Nanobody recognition of a VapC family ribonuclease

The target is a PIN domain ribonuclease of the VapC toxin family from Synechococcus sp. HK01-R. The site is made mostly of loops, rich in leucine and proline and bordered by helices and a few polar side chains.

Target sequence: MCPAPDGLLGVTPLAIGDLILVEVMQGFRHDRDGATARHLFRSLPLLPMLDGSNAWKAADNYRQLRRRGITVRKTIDGIIATACIEANLPLLFSDRDFQPYVEHLGLVAA

Starting nanobody: EVQLVESGGGLVQAGGSLRLSCVASGITIADNTLAWYRQPPGNERDWVATILNPYTSYADSVKGRFTVSRDNAKNTLYLQMNSLEPEDTATYYCWDFTNRIWGQGTLVTVSS

Folding the sequences together gives this model.
């Protein structure tokens, strides 16, 4: 790995959304099993993903996809995608459920 | 052609203040999610502060002392640093999460 110009050592910084943090951390059975993840996430910027404005927009985005014949299975995916669209933030994802937001609603995949 | 340029670094006594600026050219950073990072000598780059409209957030080590802000008309991100400590000595970088680009860095040295 070559160092990036200007002193960056090839590391791309990450941030974590508050709703994404909930999804990840709720999956641990015992507090000690999540301790490594908790430690890592405390070092990252934590970004709020839902507010009154984004709630309206998430509902609108769901309706737009439905009109295109696309069923959004999880409301939280719509909220996450909408927050990233509105903040001009790329989203790092592997879940195919985000793909319609990339294709139709302006979500940028990281 | 696209770059972020930090300025305002320098040598300051402990307890002093500095204001850093990050000016964008070739892109517009208005309403983008932007951050400040710092790299102390011989160490990794650490997160300092993030601005996401309308929210700001800060690393625990700088809360209450540093304020991130922006002026969209000037295409500029700011970091106001007060009550500086020797541990704040680092090269400070701006980062644009939206466009995924780094600034060049500005050195801040805090002497006791």
């Amino acid at each position: 790995m070559c160092p990036a110009p200007d002193g960056l050592l090839g590391v791309t910084p990450l941030a974590i959304g508050d709703l994404i943090l909930v999804e990840v951390m709720q999956g641990f059975r015992h507090d000690r099993d999540g301790a490594t993840a908790r430690h890592l996430f405390r070092s990252l910027p934590l970004l709020p993903m839902l507010d009154g404005s984004n709630a309206w927009k998430a509902a609108d985005n769901y309706r737009q996809l439905r009109r295109r014949g696309i069923t959004v299975r999880k409301t939280i995916d719509g909220i996450i995608a909408t927050a990233c669209i509105e903040a001009n933030l790329p989203l790092l994802f592997s879940d195919r459920d985000f793909q319609p937001y990339v294709e139709h609603l302006g979500l940028v995949a990281a | 052609e696209v770059q972020l340029v930090e300025s305002g670094g320098g040598l300051v006594q402990a307890g002093g203040s500095l204001r850093l600026s990050c000016v964008a050219s070739g892109i517009t950073i208005a309403d983008n999610t932007l951050a400040w990072y710092r790299q102390p000598p011989g160490n990794e780059r650490d997160w300092v502060a993030t601005i996401l409209n309308p929210y700001t957030s800060y690393a625990d080590s700088v809360k209450g002392r540093f304020t991130v802000s922006r002026d969209n008309a000037k295409n500029t991100l700011y970091l106001q640093m007060n009550s500086l400590e020797p541990e704040d000595t680092a090269t400070y970088y701006c980062w644009d999460f939206t466009n995924r680009i780094w600034g060049q860095g500005t050195l801040v040295t805090v002497s006791s």

Numbering runs sequentially along each chain and follows no antibody scheme. Every structure and outcome here reflects a computed picture of the interface, and none comes from an experiment.

At the start, the binder's CDR1 touches the target's Leu89, CDR2 meets Pro48, Asp51 and Ala87, and CDR3 reaches Thr12 to Ala15 and Asn88 to Pro90. Framework aromatics rest on the target's Pro13, Leu44 and Pro45. Each candidate alters the reference, meaning the best binder so far, and is compared with it.

1. The first candidate changes aspartate 31 to lysine, serine 57 to threonine, tryptophan 95 to glycine and arginine 100 to lysine. Computed binding goes down, and no reliable pose emerges. In the reference, Trp95 of CDR3 lies against the target's Thr12 and Pro13, and Arg100 against Pro90, while the other two residues only graze the surface. Losing the large indole ring is a plausible cause, though it is not tested alone.

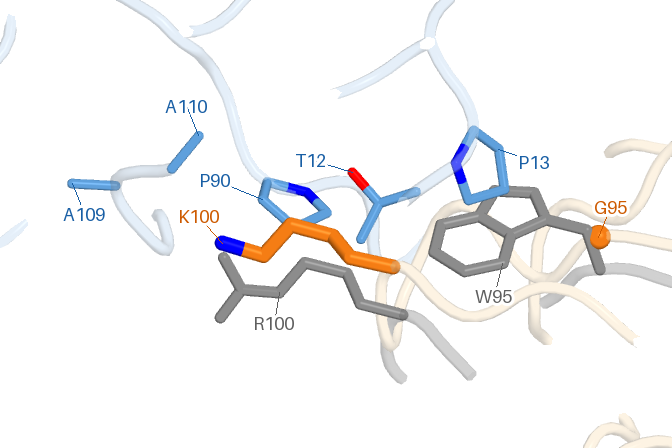
Arginine 100 to lysine and tryptophan 95 to glycine near the target's Thr12, Pro13 and Pro90, with old side chains gray, new ones orange and target residues blue. Each close-up shows one of several predicted models, with close polar atoms joined by dashes; the text follows the consensus of the predictions, so the two can differ.

2. Changing leucine 52 to tyrosine in CDR2 raises computed binding sharply. Leucine rests on the target's Pro48 and Ala87; tyrosine keeps both, reaches Leu47 and hydrogen bonds to the Pro48 backbone. The binder's Asn32 and Thr33 also gain hydrogen bonds, to Asn88 and the Ala87 backbone respectively. A ring with a polar tip seems to suit this nonpolar patch with its exposed backbone. This candidate becomes the reference.

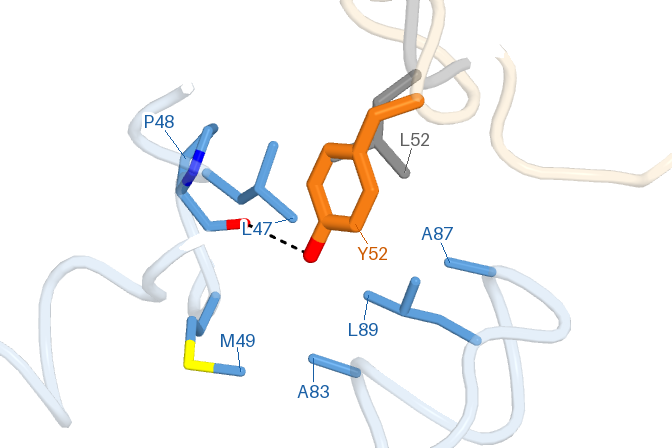
Leucine 52 to tyrosine, with the target's Leu47, Pro48 and Ala87.

3. With tyrosine 52 to leucine and tyrosine 55 to aspartate, the binder is predicted to bind far worse. Its placement becomes uncertain. Both CDR2 rings had covered the target's Pro48, and Tyr55 had hydrogen bonded to Asp51. Besides undoing the previous gain, the pair may bring a negative charge close to that aspartate.

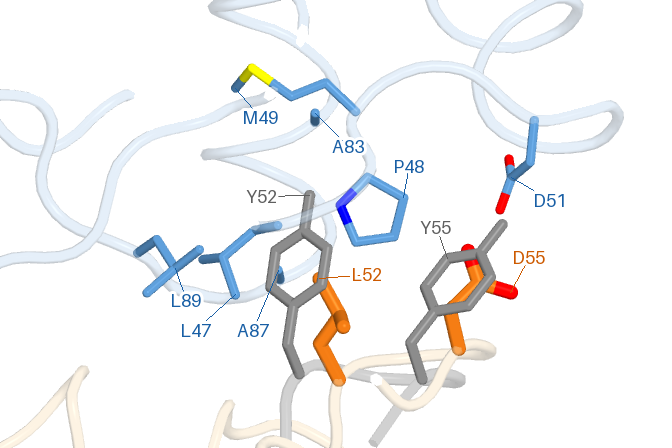
Tyrosine 52 to leucine and tyrosine 55 to aspartate, near the target's Pro48 and Asp51.

4. Tyrosine 52 to threonine, made alone, lowers computed binding. Threonine only brushes the target's Ala87, giving up the contacts with Leu47 and Pro48. It also has a hydroxyl, but apparently lacks the reach to use it here.

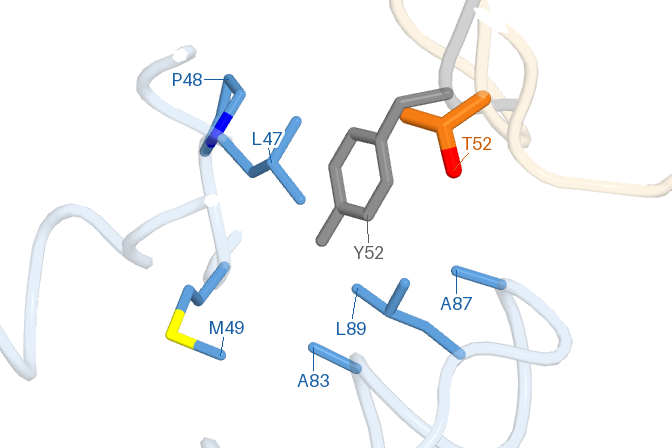
Tyrosine 52 to threonine, beside the target's Leu47, Pro48 and Ala87.

5. This candidate combines asparagine 32 to aspartate, tyrosine 52 to arginine, phenylalanine 97 to tyrosine and threonine 98 to asparagine. It is predicted to bind much worse, and has no dependable pose. The changes disturb Tyr52, the hydrogen bonds from positions 32 and 98 to the target's Asn88, and the seat of Phe97 on Leu14, Ala15 and Leu89. Their effects cannot be separated.

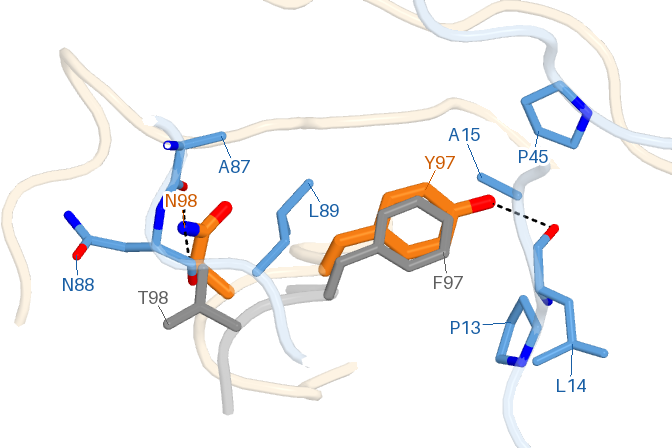
Phenylalanine 97 to tyrosine and threonine 98 to asparagine, near the target's Ala15, Asn88 and Leu89.

6. Threonine 33 to glutamine, tyrosine 52 to serine, tyrosine 55 to arginine and phenylalanine 97 to leucine together send computed binding far down. No trustworthy complex is found. The reference's rings over the target's Pro48 and Leu89 are gone, as is the threonine that bonds to the Ala87 backbone, so too little fitted surface may remain.

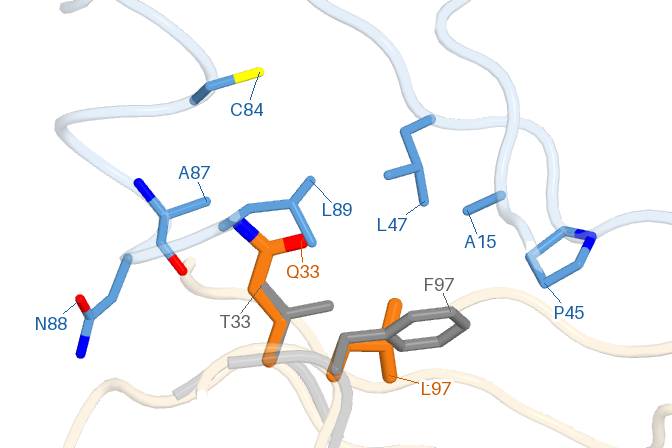
Phenylalanine 97 to leucine and threonine 33 to glutamine near the target's Ala87 and Leu89, with the variant laid onto the earlier pose.

7. With threonine 33 to tyrosine in CDR1, computed binding goes up. Threonine touches the target's Leu89 and bonds to the Ala87 backbone, whereas tyrosine spans Leu47, Pro48, Ala87 and Leu89 and bonds to the Pro48 backbone. The pose shifts: Tyr52 cedes that bond and its Leu47 contact, and hydrogen bonds to the target's Asp51 instead. The binder's Asn32 lets go of Asn88, Phe97 reaches Pro45, and framework Asp60 forms a salt bridge with Arg42. The larger side chain appears to fill the patch more fully, and it is carried forward.

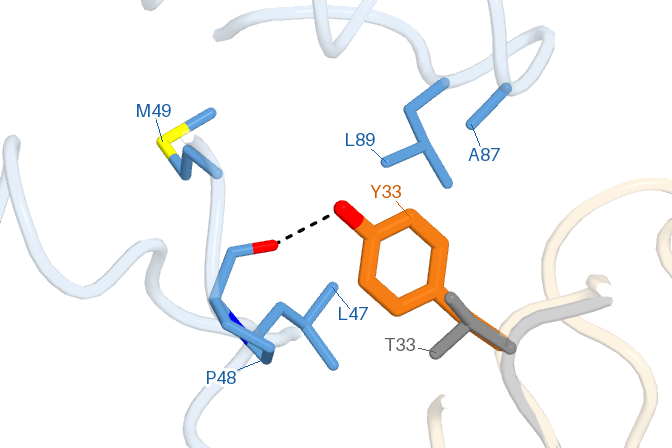
Threonine 33 to tyrosine among the target's Leu47, Pro48, Ala87 and Leu89, with the old binder laid onto the new pose.

8. Arginine 100 to tyrosine gives a candidate predicted to bind worse. In the current pose this CDR3 arginine hydrogen bonds to the backbone of the target's Asn88, while tyrosine leans on Pro90. The ring may fit this edge awkwardly, but the contacts alone do not establish the cause.

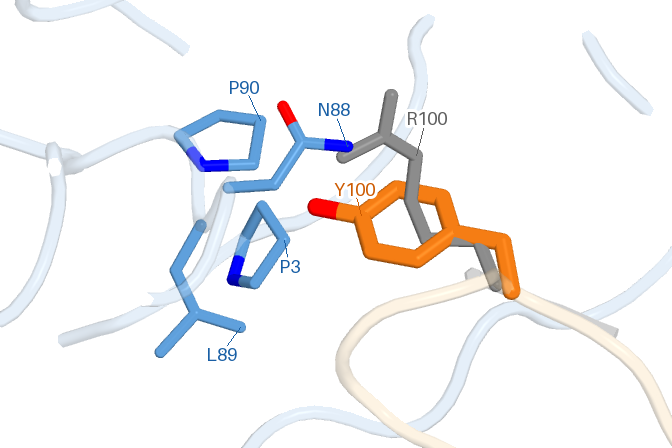
Arginine 100 to tyrosine, beside the target's Asn88 and Pro90.

9. Two CDR2 changes, threonine 50 to leucine and serine 57 to asparagine, raise computed binding. Both original residues hardly reach the target. Leucine now sits against the target's Pro45 and Leu47, and asparagine hydrogen bonds to the Leu46 backbone. Nonpolar packing and an amide paired with backbone are both plausible gains, and the pair enters the reference without either being isolated.

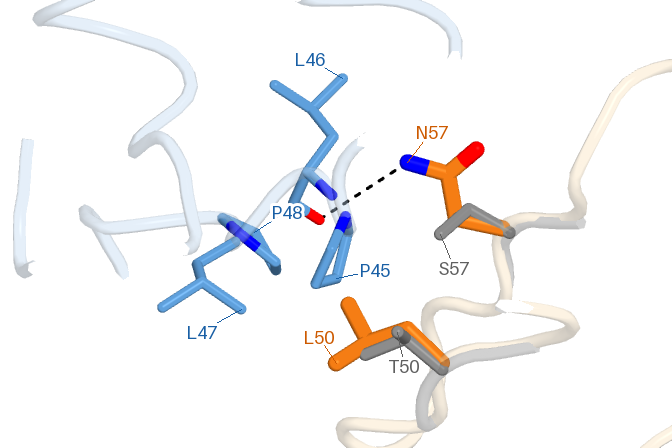
Threonine 50 to leucine and serine 57 to asparagine, along the target's Pro45 to Pro48.

10. Next come threonine 28 to serine, alanine 30 to serine, tyrosine 55 to serine and threonine 98 to asparagine. The candidate is predicted to bind better. The two CDR1 positions have no lasting target contact before or after. Ser55 still touches the target's Pro48, and Asn98 stays against Ala87 but lacks threonine's hydrogen bonds to Ala87 and Asn88. Although the binder's Phe97 gains Leu47, the contacts give no clear explanation. All four changes are kept.

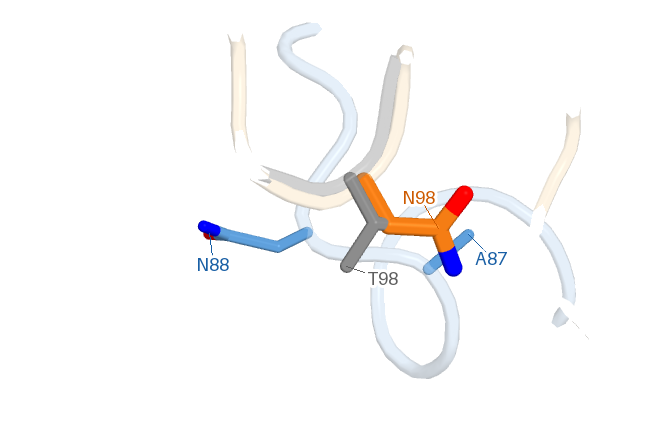
Threonine 98 to asparagine, beside the target's Ala87 and Asn88.

11. Computed binding falls steeply with tyrosine 52 to leucine and serine 55 to asparagine. Both new residues merely skim the target's Pro48, and leucine cannot supply the hydrogen bond to Asp51. This fits a continuing role for Tyr52 in the shifted pose, though position 55 may contribute.

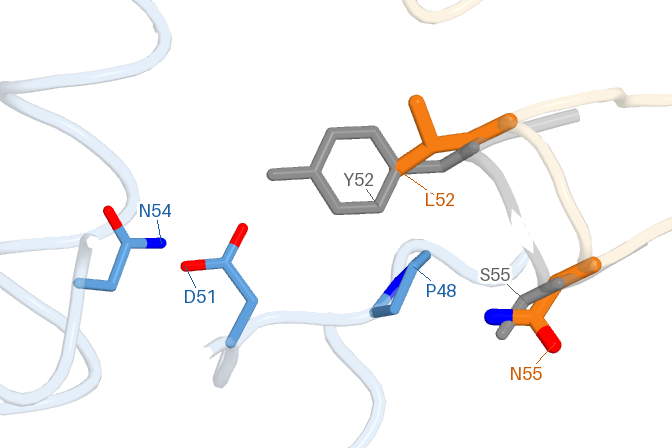
Tyrosine 52 to leucine and serine 55 to asparagine, near the target's Pro48 and Asp51.

12. A candidate with tyrosine 33 to proline, leucine 50 to threonine, tyrosine 52 to alanine and phenylalanine 97 to tyrosine is predicted to bind far worse. It cannot be placed with confidence. Much of the cover over the target's Pro45, Leu47 and Pro48 is removed at once, along with the hydrogen bonds to Pro48 and Asp51, which probably accounts for the drop.

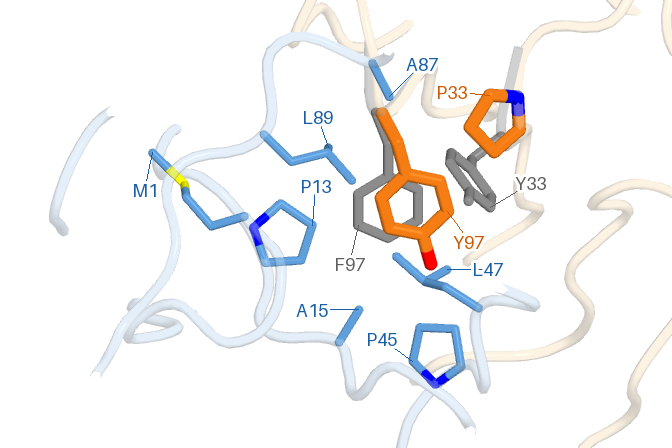
Phenylalanine 97 to tyrosine and tyrosine 33 to proline near the target's Pro45, Leu47 and Leu89, with the variant laid onto the earlier pose.

13. Tyrosine 33 to phenylalanine removes only a hydroxyl, and computed binding goes down sharply. The ring keeps the target's Leu47 and Leu89 but loses Ala87 and Pro48, including the backbone hydrogen bond. The pose moves, taking the binder's Tyr52 off Pro48 and Asp51 and its Leu50 off Leu47. New CDR3 contacts with Leu14 and Ala87 do not compensate. The hydroxyl seems to hold the surrounding interface in register.

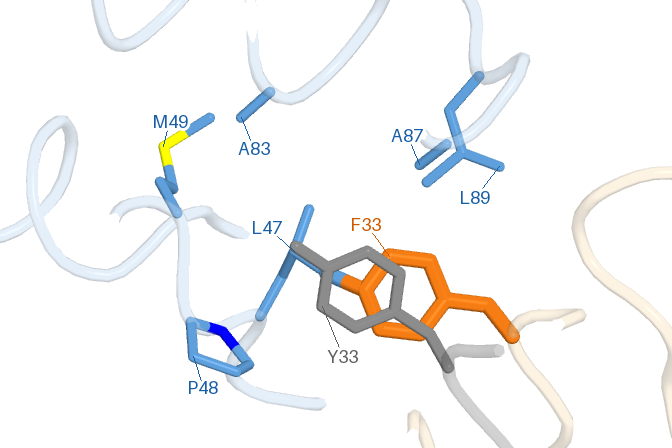
Tyrosine 33 to phenylalanine, among the target's Leu47, Pro48, Ala87 and Leu89.

14. With asparagine 57 to phenylalanine, the binder is predicted to bind much worse. The ring lands on the target's Pro48, abandoning the packing and backbone hydrogen bond at Leu46. The binder's Leu50 loses Pro45 and Ser55 loses Pro48, although Arg100 gains Pro90. A bulky nonpolar group cannot pair with backbone and may crowd its neighbors.

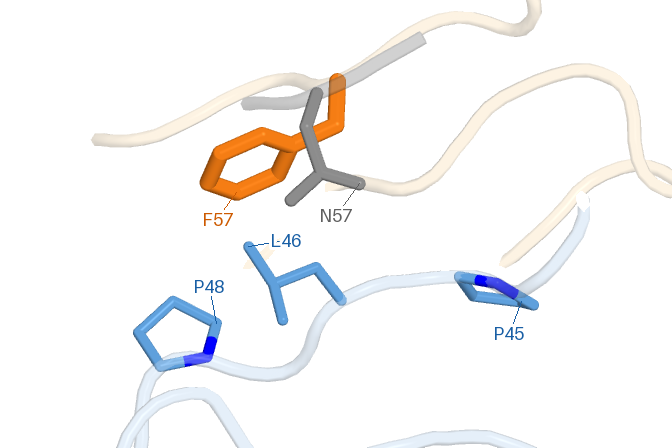
Asparagine 57 to phenylalanine, near the target's Leu46 and Pro48.

15. Tyrosine 33 to tryptophan, leucine 50 to phenylalanine, asparagine 57 to aspartate and phenylalanine 97 to tyrosine bring a large fall in computed binding. Trp33 keeps much of the packing but neither touches nor bonds to the target's Pro48, which Phe50 now reaches and Ser55 leaves. Asp57 retains the Leu46 backbone bond, while Tyr97 loses Pro45 and Leu47. Larger rings seem no substitute for the earlier fit, though no single change can be blamed.

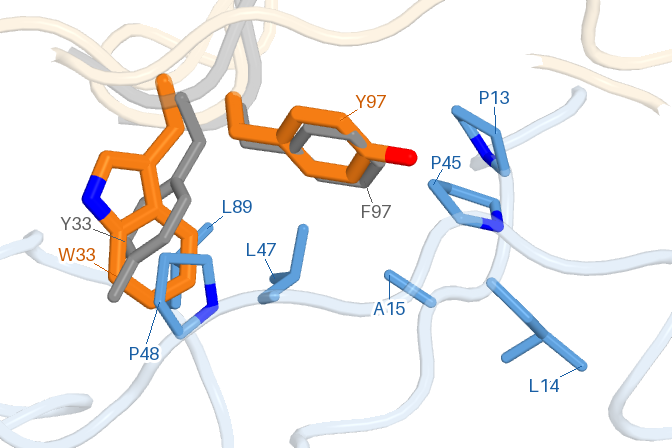
Phenylalanine 97 to tyrosine and tyrosine 33 to tryptophan, near the target's Pro45, Leu47, Pro48 and Leu89.

16. The pairing of tyrosine 33 to glutamine and arginine 100 to leucine is predicted to bind far worse. Glutamine touches the target's Ala87 and Leu89 but misses Leu47 and Pro48. The binder's Tyr52 turns toward Leu47 and Ala87 and drops its bond to Asp51. Leu100 loses the Asn88 backbone bond and only grazes Thr12. As in candidate 13, losing Tyr33 may unsettle its neighbors.

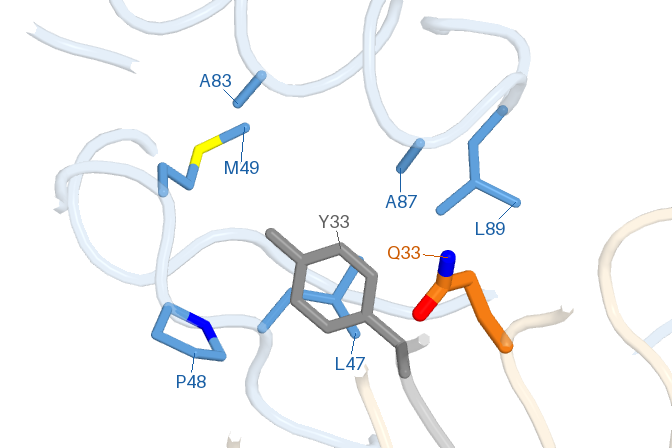
Tyrosine 33 to glutamine, with the target's Leu47, Pro48, Ala87 and Leu89.

17. After phenylalanine 97 to tyrosine and asparagine 98 to phenylalanine, computed binding goes far down. No convincing pose remains. In the reference, Phe97 sits among the target's nonpolar Ala15, Pro45, Leu47 and Leu89, where a hydroxyl might find no partner. A ring at position 98 could also crowd Ala87.

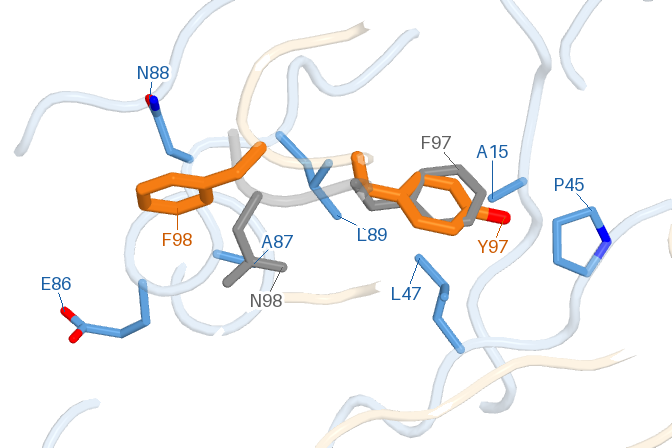
Phenylalanine 97 to tyrosine and asparagine 98 to phenylalanine, near the target's Ala15, Leu47, Ala87 and Leu89.

18. Tyrosine 33 to alanine, leucine 50 to phenylalanine, tyrosine 52 to leucine and asparagine 98 to glycine yield a candidate predicted to bind much worse. Ala33 has no stable contact, Leu52 scarcely meets the target's Leu47, and Phe97 slips off that residue. Phe50 preserves the packing on Pro45 and Leu47, and the Gly98 backbone bonds to Asn88, but these apparently cannot offset the missing tyrosines.

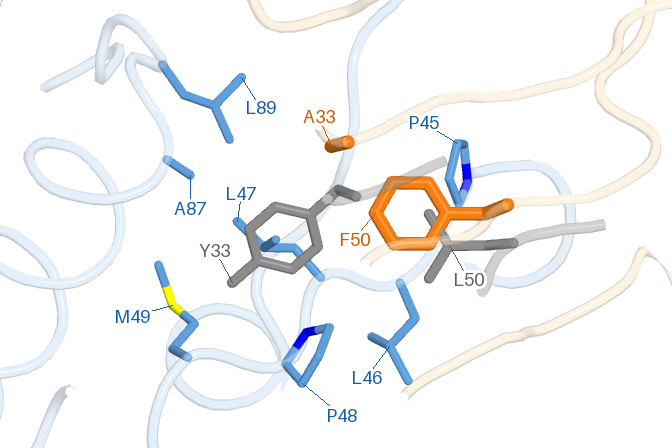
Leucine 50 to phenylalanine and tyrosine 33 to alanine, near the target's Pro45, Leu47 and Pro48.

19. Arginine 100 to threonine leaves computed binding about level, and the reference is retained. The hydrogen bond to the target's Asn88 backbone disappears with nothing in its place. That bond therefore seems dispensable, which suggests that the decline in candidate 8 owes more to the added ring than to the lost arginine.

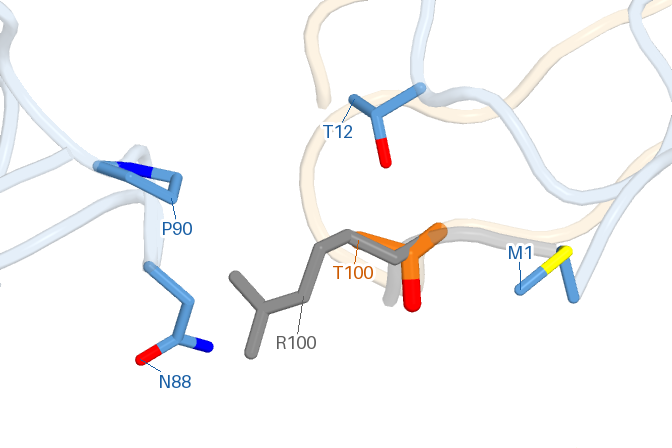
Arginine 100 to threonine, near the target's Asn88 and Pro90.

The best design overall is candidate 10. It has a confidently modelled interface and is predicted to bind far better than the starting nanobody, from which it differs at Ser28, Ser30, Tyr33, Leu50, Tyr52, Ser55, Asn57 and Asn98.

Final nanobody: EVQLVESGGGLVQAGGSLRLSCVASGISISDNYLAWYRQPPGNERDWVALIYNPSTNYADSVKGRFTVSRDNAKNTLYLQMNSLEPEDTATYYCWDFNNRIWGQGTLVTVSS

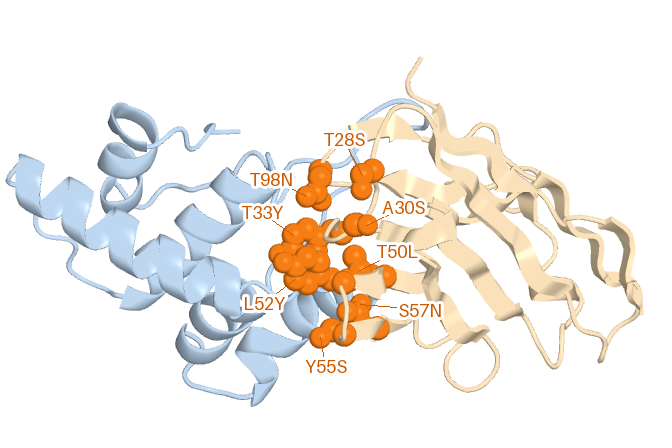
The final complex, with the target pale blue, the binder pale orange and side chains that differ from the start as orange spheres.

The predictions favor a binder that covers the target's leucines and prolines while hydrogen bonding to the backbone among them. The clearest preferences are for two tyrosines: one at binder position 33, spanning Leu47, Pro48, Ala87 and Leu89 with its hydroxyl on the Pro48 backbone, and one at 52, resting on Pro48 and bonding to Asp51. Beside them, the favored arrangement has a nonpolar leucine at 50 against Pro45 and Leu47, and a compact polar residue such as asparagine at 57 for the Leu46 backbone.

The binder's Phe97 fills the neighboring nonpolar patch, Trp95, Tyr37 and Trp102 gather on the target's Pro13, and Trp47 covers Ser43 to Pro45. Binder Asp60 pairs with the target's Arg42, though the like charge of binder Lys63 lies close by. These roles rest mainly on modelled contacts, since none of these residues is changed alone. Small polar residues serve at positions 55 and 98, and position 100 accepts either arginine or threonine.

The predictions argue against removing the hydroxyl at 33, shortening the side chain at 52, and placing phenylalanine at 57 or tyrosine at 100. Tyrosine at 97 also merits caution, because every candidate carrying it is predicted to bind far worse, although always alongside other changes.